Side-chain choices in a minibinder against a Bacillota acyltransferase

The target is an acyltransferase from Bacillota, or possibly one domain of it.

Target sequence: MSAVGIILEDGVMIGPHVTLLTVNHDLKDLQIIKCKPVTIKKEAWIGANVTILPGVTVGEGAVVGSASVVTKDVAAHTVVAGNPAKVIKMIV

Starting minibinder sequence: GLAKLYIRKFNKMEKELKKSKRYNPKFARRAKRIVEENPDSELLFTIMQLLIDKFASSKKEYRELKRVYRKIKREVRREERRERRKKKR

All structures and outcomes here come from computation, and none has been measured experimentally.

1. The first candidate makes the mutation F27H in helix 2 of the starting design, its parent, where Phe27 rests against the target's Met13. It ranks about level with the parent and is not kept. His27 also lies against Met13, which suggests that a smaller, more polar ring serves this contact about equally well.

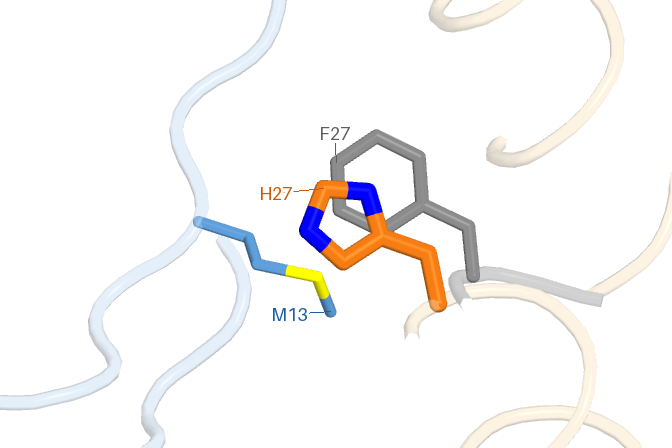
F27H beside target Met13, with the old side chain in gray, the new one in orange and target residues in blue. The close-ups each come from a single predicted structure, whose polar contacts are dashed; the text follows the consensus of the predictions, so the two can differ.

2. F27Y is paired with K54L in helix 3. In the parent, Phe27 contacts target Met13, while Lys54 only grazes target Ile14. This candidate ranks higher and becomes the parent. Tyr27 stays on Met13, and Leu54 brushes target Trp45. Leucine may suit these nonpolar surroundings better than a charged lysine, but the contacts change little and neither mutation can be credited alone.

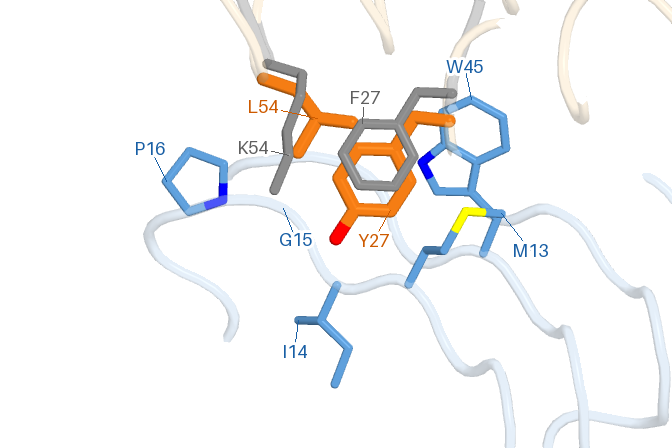
F27Y and K54L with target Met13, Ile14 and Trp45.

3. R30Q and N38L alter residues that reach the target's backbone. Arg30 hydrogen-bonds to it at Gly61 and lies against target Met13 and Trp45; Asn38, in a loop, bonds to it at Val92 and touches target Lys89 and Ile91. The pair is predicted to impair binding severely, so the parent stays. No reliable bound arrangement emerges. Lost hydrogen bonds are a plausible cause, since glutamine is shorter than arginine and a leucine side chain cannot form any.

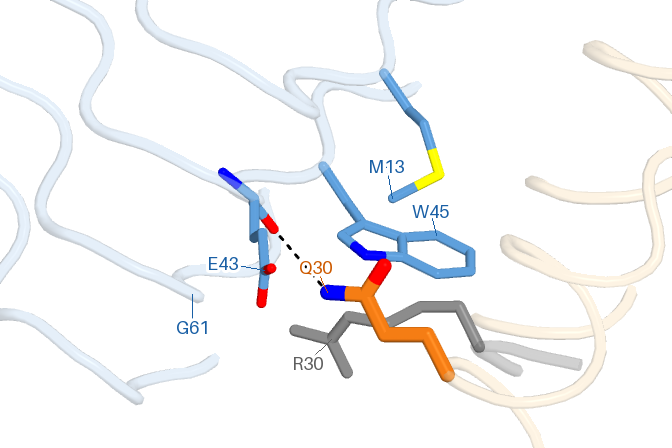
R30Q with target Met13, Glu43, Trp45 and Gly61.

4. The next candidate combines I34V, N38S and L50I. Ile34 lightly touches target Val63, Asn38 bonds to the backbone of target Val92, and Leu50 sits on target Trp45 and Gly65. It ranks lower and is set aside. Val34 grazes target Ile91, Ile50 adds target Gly47, and Arg30 gains a bond to the backbone of target Gly11. However, Ser38 keeps only faint contacts without the hydrogen bond, and binder Glu37 leaves Val92. A looser hold on the target's C-terminus may outweigh the gains.

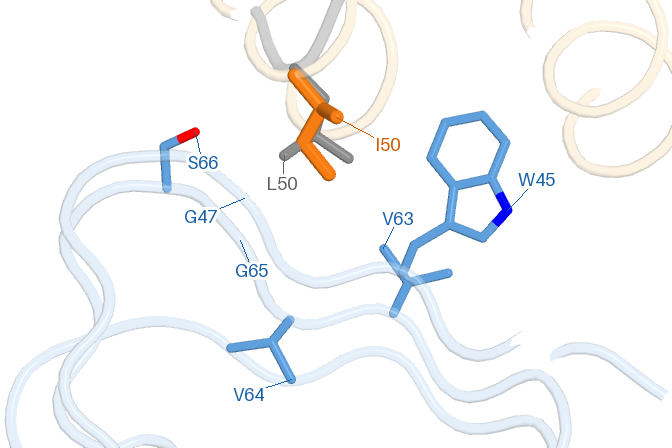
L50I with target Trp45, Gly47 and Gly65.

5. Y27H and L43N replace the tyrosine on target Met13 and a helix 3 leucine on target Val79. By the score the candidate is far inferior, and it is dropped. It cannot be placed on the target with confidence. Since histidine is tolerated in candidate 1, suspicion falls on Asn43, which brings a polar amide to a hydrophobic contact.

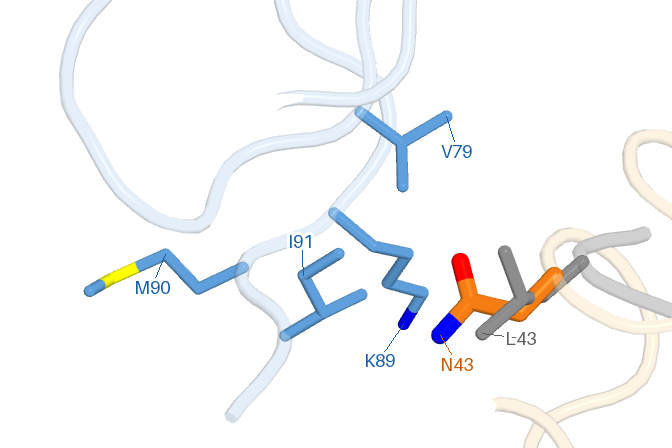
L43N with target Val79, Lys89 and Ile91.

6. A31Q, E37K and L50K come together. The parent's Ala31 lies against target Trp45, Glu37 against target Val92, and Leu50 against target Trp45 and Gly65. These mutations are expected to reduce affinity greatly and are not kept. The modelled complex is too uncertain to give contacts. Burying a lysine charge at position 50 or crowding the tryptophan with glutamine could each be costly, as could the charge reversal at 37.

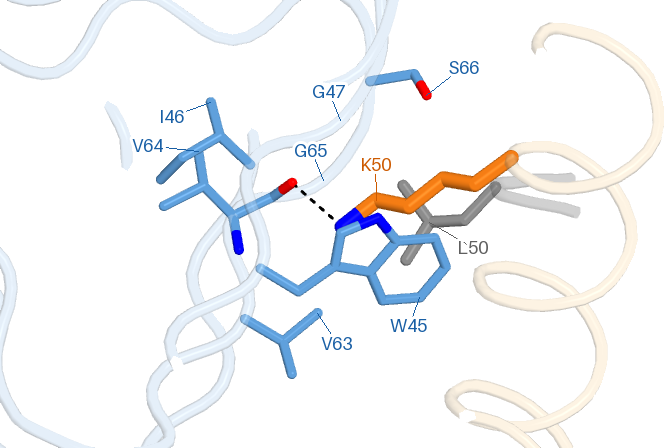
L50K with target Trp45, Gly47 and Gly65.

7. Y27H now comes with L43V and R89Q. Tyr27 contacts target Met13, Leu43 contacts target Val79, and the binder's terminal Arg89 has no lasting partner on the target. The combination is predicted to improve binding, and it becomes the parent. His27 keeps Met13, Val43 lies against target Lys89, and Gln89 remains unengaged. Comparison with candidate 5 suggests that position 43 prefers a nonpolar side chain, although the source of the gain is not isolated.

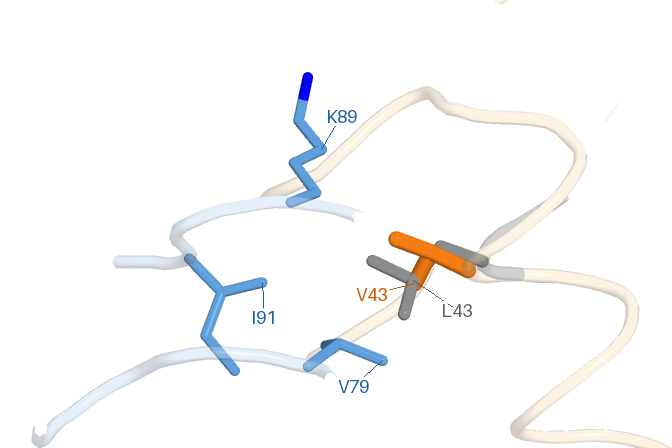
L43V with target Val79, Lys89 and Ile91.

8. This candidate carries H27Q, L50I and D53S. His27 touches target Met13, and Leu50 covers target Trp45, Gly47 and Gly65. Asp53 rests on target Ala48 and hydrogen-bonds to target Ser66. The result ranks lower, leaving the parent in place. Gln27 retains Met13, Ile50 loses Gly65, and Ser53 only skims target Pro16, Ala48 and Ser66. Serine may be too short to keep the aspartate's hydrogen bond, though the other mutations may contribute.

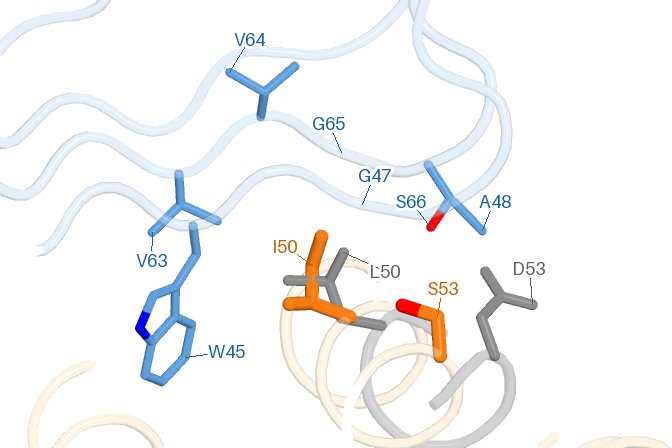
L50I and D53S with target Trp45, Gly47, Ala48 and Ser66.

9. A31M, N38T and E42I are tried together. Ala31 meets target Trp45, Asn38 touches target Ile91 and bonds to the backbone of target Val92, and Glu42 just reaches target Ile88. The candidate ranks far lower and is discarded. Met31 stays on Trp45, Ile42 settles against Ile88, and the binder's His27 and Ile34 gain Trp45 and Ile91, respectively. Thr38 contacts target Lys89 but lacks the backbone bond. Added packing evidently does not ensure a better rank, and the contacts do not clearly explain so large a drop.

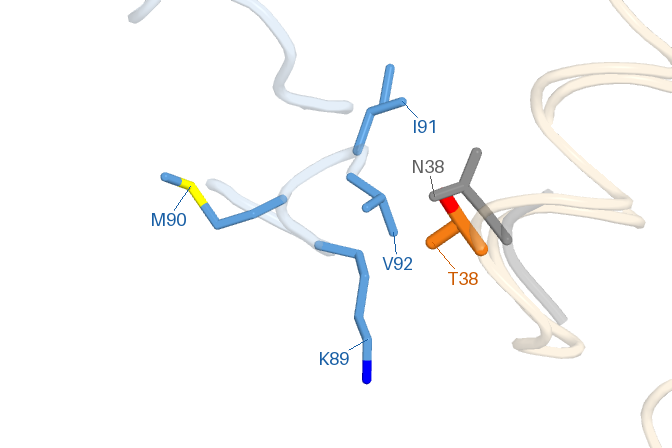
N38T with target Lys89, Ile91 and Val92.

10. E42L and D53F exchange acidic residues for hydrophobic ones. Glu42 is in slight contact with target Ile88, while Asp53 engages target Ala48 and Ser66. Predicted binding is much impaired, and the parent is retained. The binder finds no dependable position on the target. Phenylalanine is bulky and cannot reproduce the hydrogen bond to Ser66, making it the likelier cause.

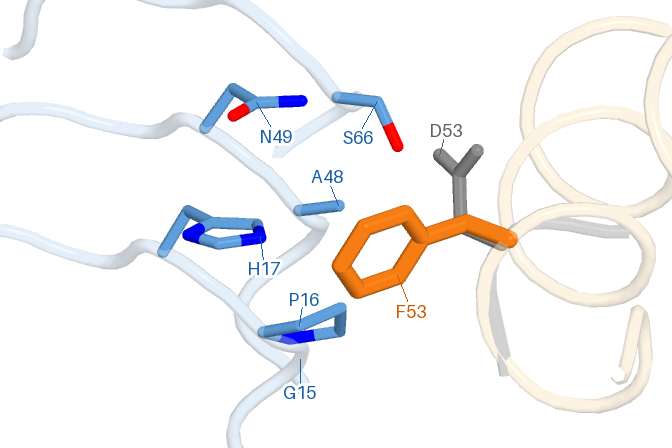
D53F, with the candidate laid onto the parent's pose, near target Pro16, Ala48 and Ser66.

11. R30L, A31L and L50V all alter residues that contact target Trp45. Arg30 also touches target Met13 and forms a salt bridge and a backbone hydrogen bond with target Glu43, while Leu50 extends to target Gly47 and Gly65. The candidate is far inferior by the score and goes no further. Its placement is uncertain. Leu30 cannot make arginine's polar interactions, and Leu31 may crowd the tryptophan, but this comparison alone cannot separate the three effects.

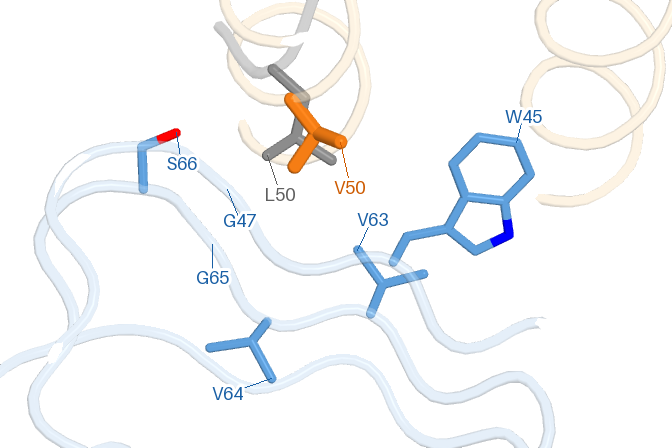
L50V with target Trp45, Gly47 and Gly65.

12. I34V and T46S each trim away a methyl group. Ile34 grazes target Val63, and Thr46, in helix 3, leans on target Val79. Affinity is expected to fall sharply, so neither mutation is kept. The prediction yields no trustworthy complex. Both target valines lie in strands, and the result suggests that a close nonpolar fit there matters, at one position or both.

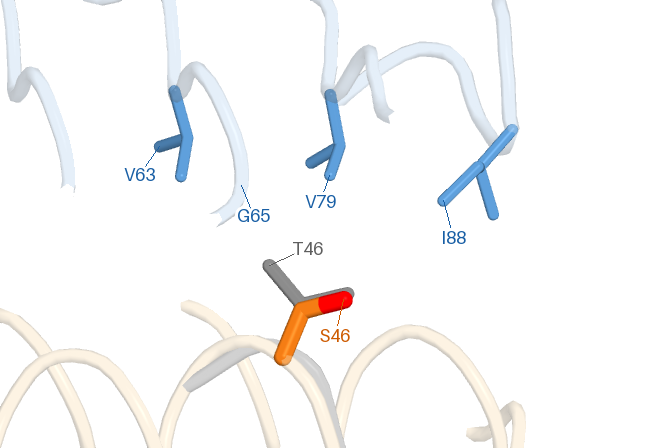
T46S with target Val63, Val79 and Ile88.

13. I47E, L50P and D53V run along one face of helix 3. Ile47 brushes target Val63, Leu50 covers target Trp45, Gly47 and Gly65, and Asp53 meets target Ala48 and Ser66. This candidate ranks far below the parent, which stays. No convincing binding mode appears. Proline may distort the helix, glutamate brings charge to a nonpolar surface, and valine cannot keep the bond to Ser66; any of these could be responsible.

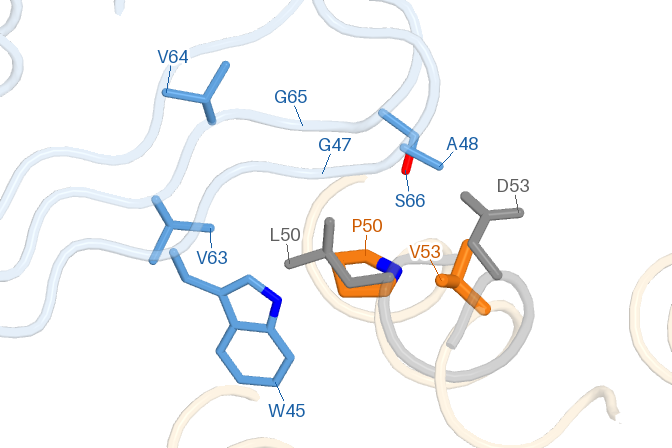
L50P and D53V, with the candidate laid onto the parent's pose, near target Trp45, Gly47, Ala48 and Ser66.

14. L50V alone shortens the leucine lying on target Trp45, Gly47 and Gly65. It is expected to enhance affinity greatly, and the candidate becomes the parent. Val50 keeps Trp45 and Gly47. Elsewhere, His27 gains target Trp45, Arg30 bonds to the backbone of target Gly61, and Ile34 meets target Ile91, while Asn38 loses its bond to target Val92 and Asp40 leaves target Lys89. The smaller side chain may let helix 2 settle closer. The drop in candidate 11 therefore points to R30L, A31L or both.

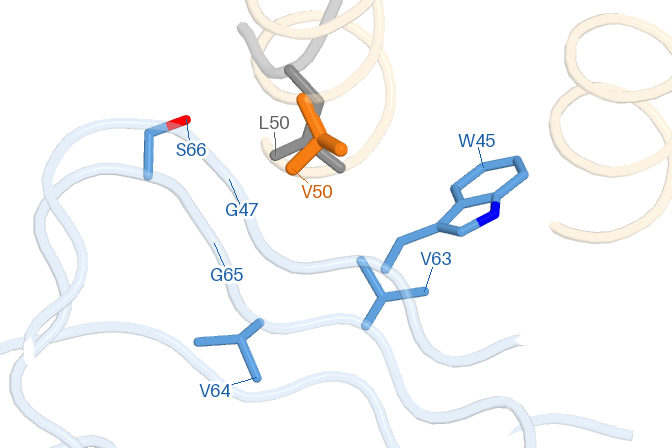
L50V with target Trp45, Gly47 and Gly65.

15. R30W, A31L and E42L add hydrophobic surface. In the parent, Arg30 bonds to the backbone of target Glu43 and Gly61, Arg30 and Ala31 both contact target Trp45, and Glu42 skims target Ile88. The set is predicted to impair binding severely and is not adopted. The model gives no reliable contacts. As in candidate 11, losing arginine's hydrogen bonds or enlarging position 31 is a reasonable explanation, though Leu42 may also contribute.

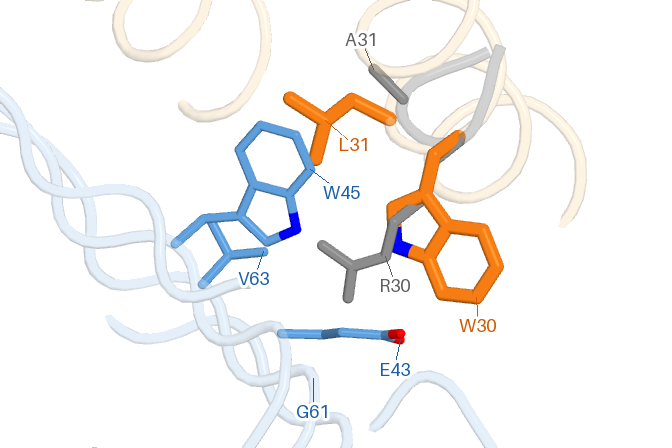
R30W and A31L with target Glu43, Trp45, Gly61 and Val63.

16. D53L replaces an aspartate that rests on target Ala48 and hydrogen-bonds both to its backbone and to target Ser66. The candidate ranks far lower, and the parent stands. No well-defined complex is predicted. Leucine resembles aspartate in shape but lacks its carboxylate, so this single mutation suggests that the polar interactions are what position 53 contributes.

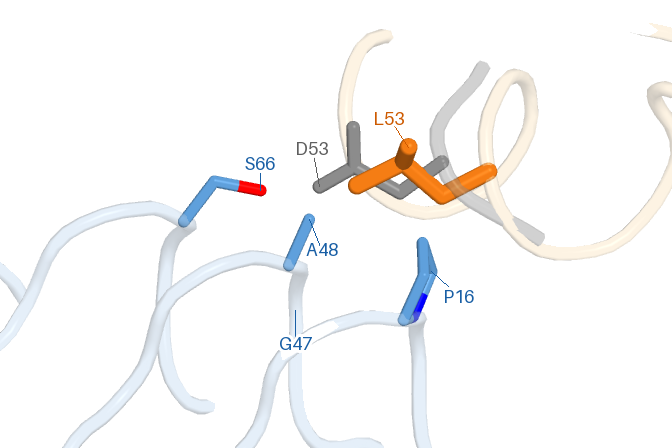
D53L with target Pro16, Gly47, Ala48 and Ser66.

The best design overall is candidate 14, which ranks far higher than the start and has a confidently predicted interface. Relative to the start, it carries F27H, L43V, L50V, K54L and R89Q.

Final sequence: GLAKLYIRKFNKMEKELKKSKRYNPKHARRAKRIVEENPDSEVLFTIMQVLIDLFASSKKEYRELKRVYRKIKREVRREERRERRKKKQ

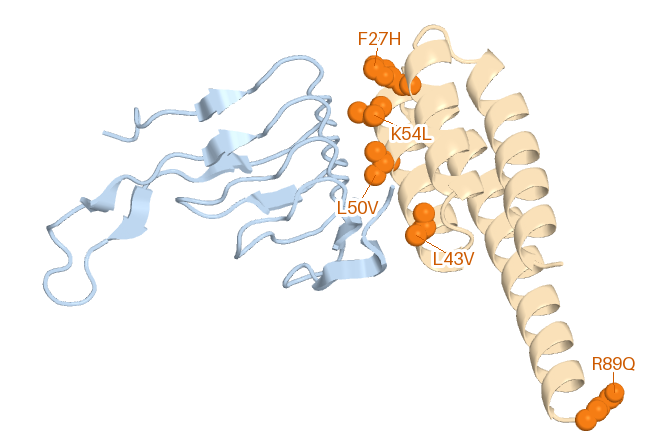
The whole final complex, with the target in pale blue, the binder in pale orange and side chains that differ from the start as orange spheres.

The predictions favor a binder that surrounds target Trp45 with His27, Arg30, Ala31, Val50 and Leu51, with Leu54 alongside on target Met13 and Ile14. The clearest preferences, each from a single mutation, are a compact valine at binder position 50 and a hydrogen-bonding aspartate at 53, facing target Ala48 and Ser66. Position 27 accepts several kinds of ring.

Evidence from combined mutations is less direct. It favors arginine at 30 to reach the target's backbone, a small alanine at 31, and asparagine at 38 beside the target's C-terminus. It also supports keeping the binder's Ile34, Val43, Thr46 and Ile47 against target Ile91, Lys89, Val79 and Val63, respectively. The predictions argue against hydrophobic replacements at 30 or 53, bulk at 31, a polar amide at 43, and charge or proline in the nonpolar face of helix 3.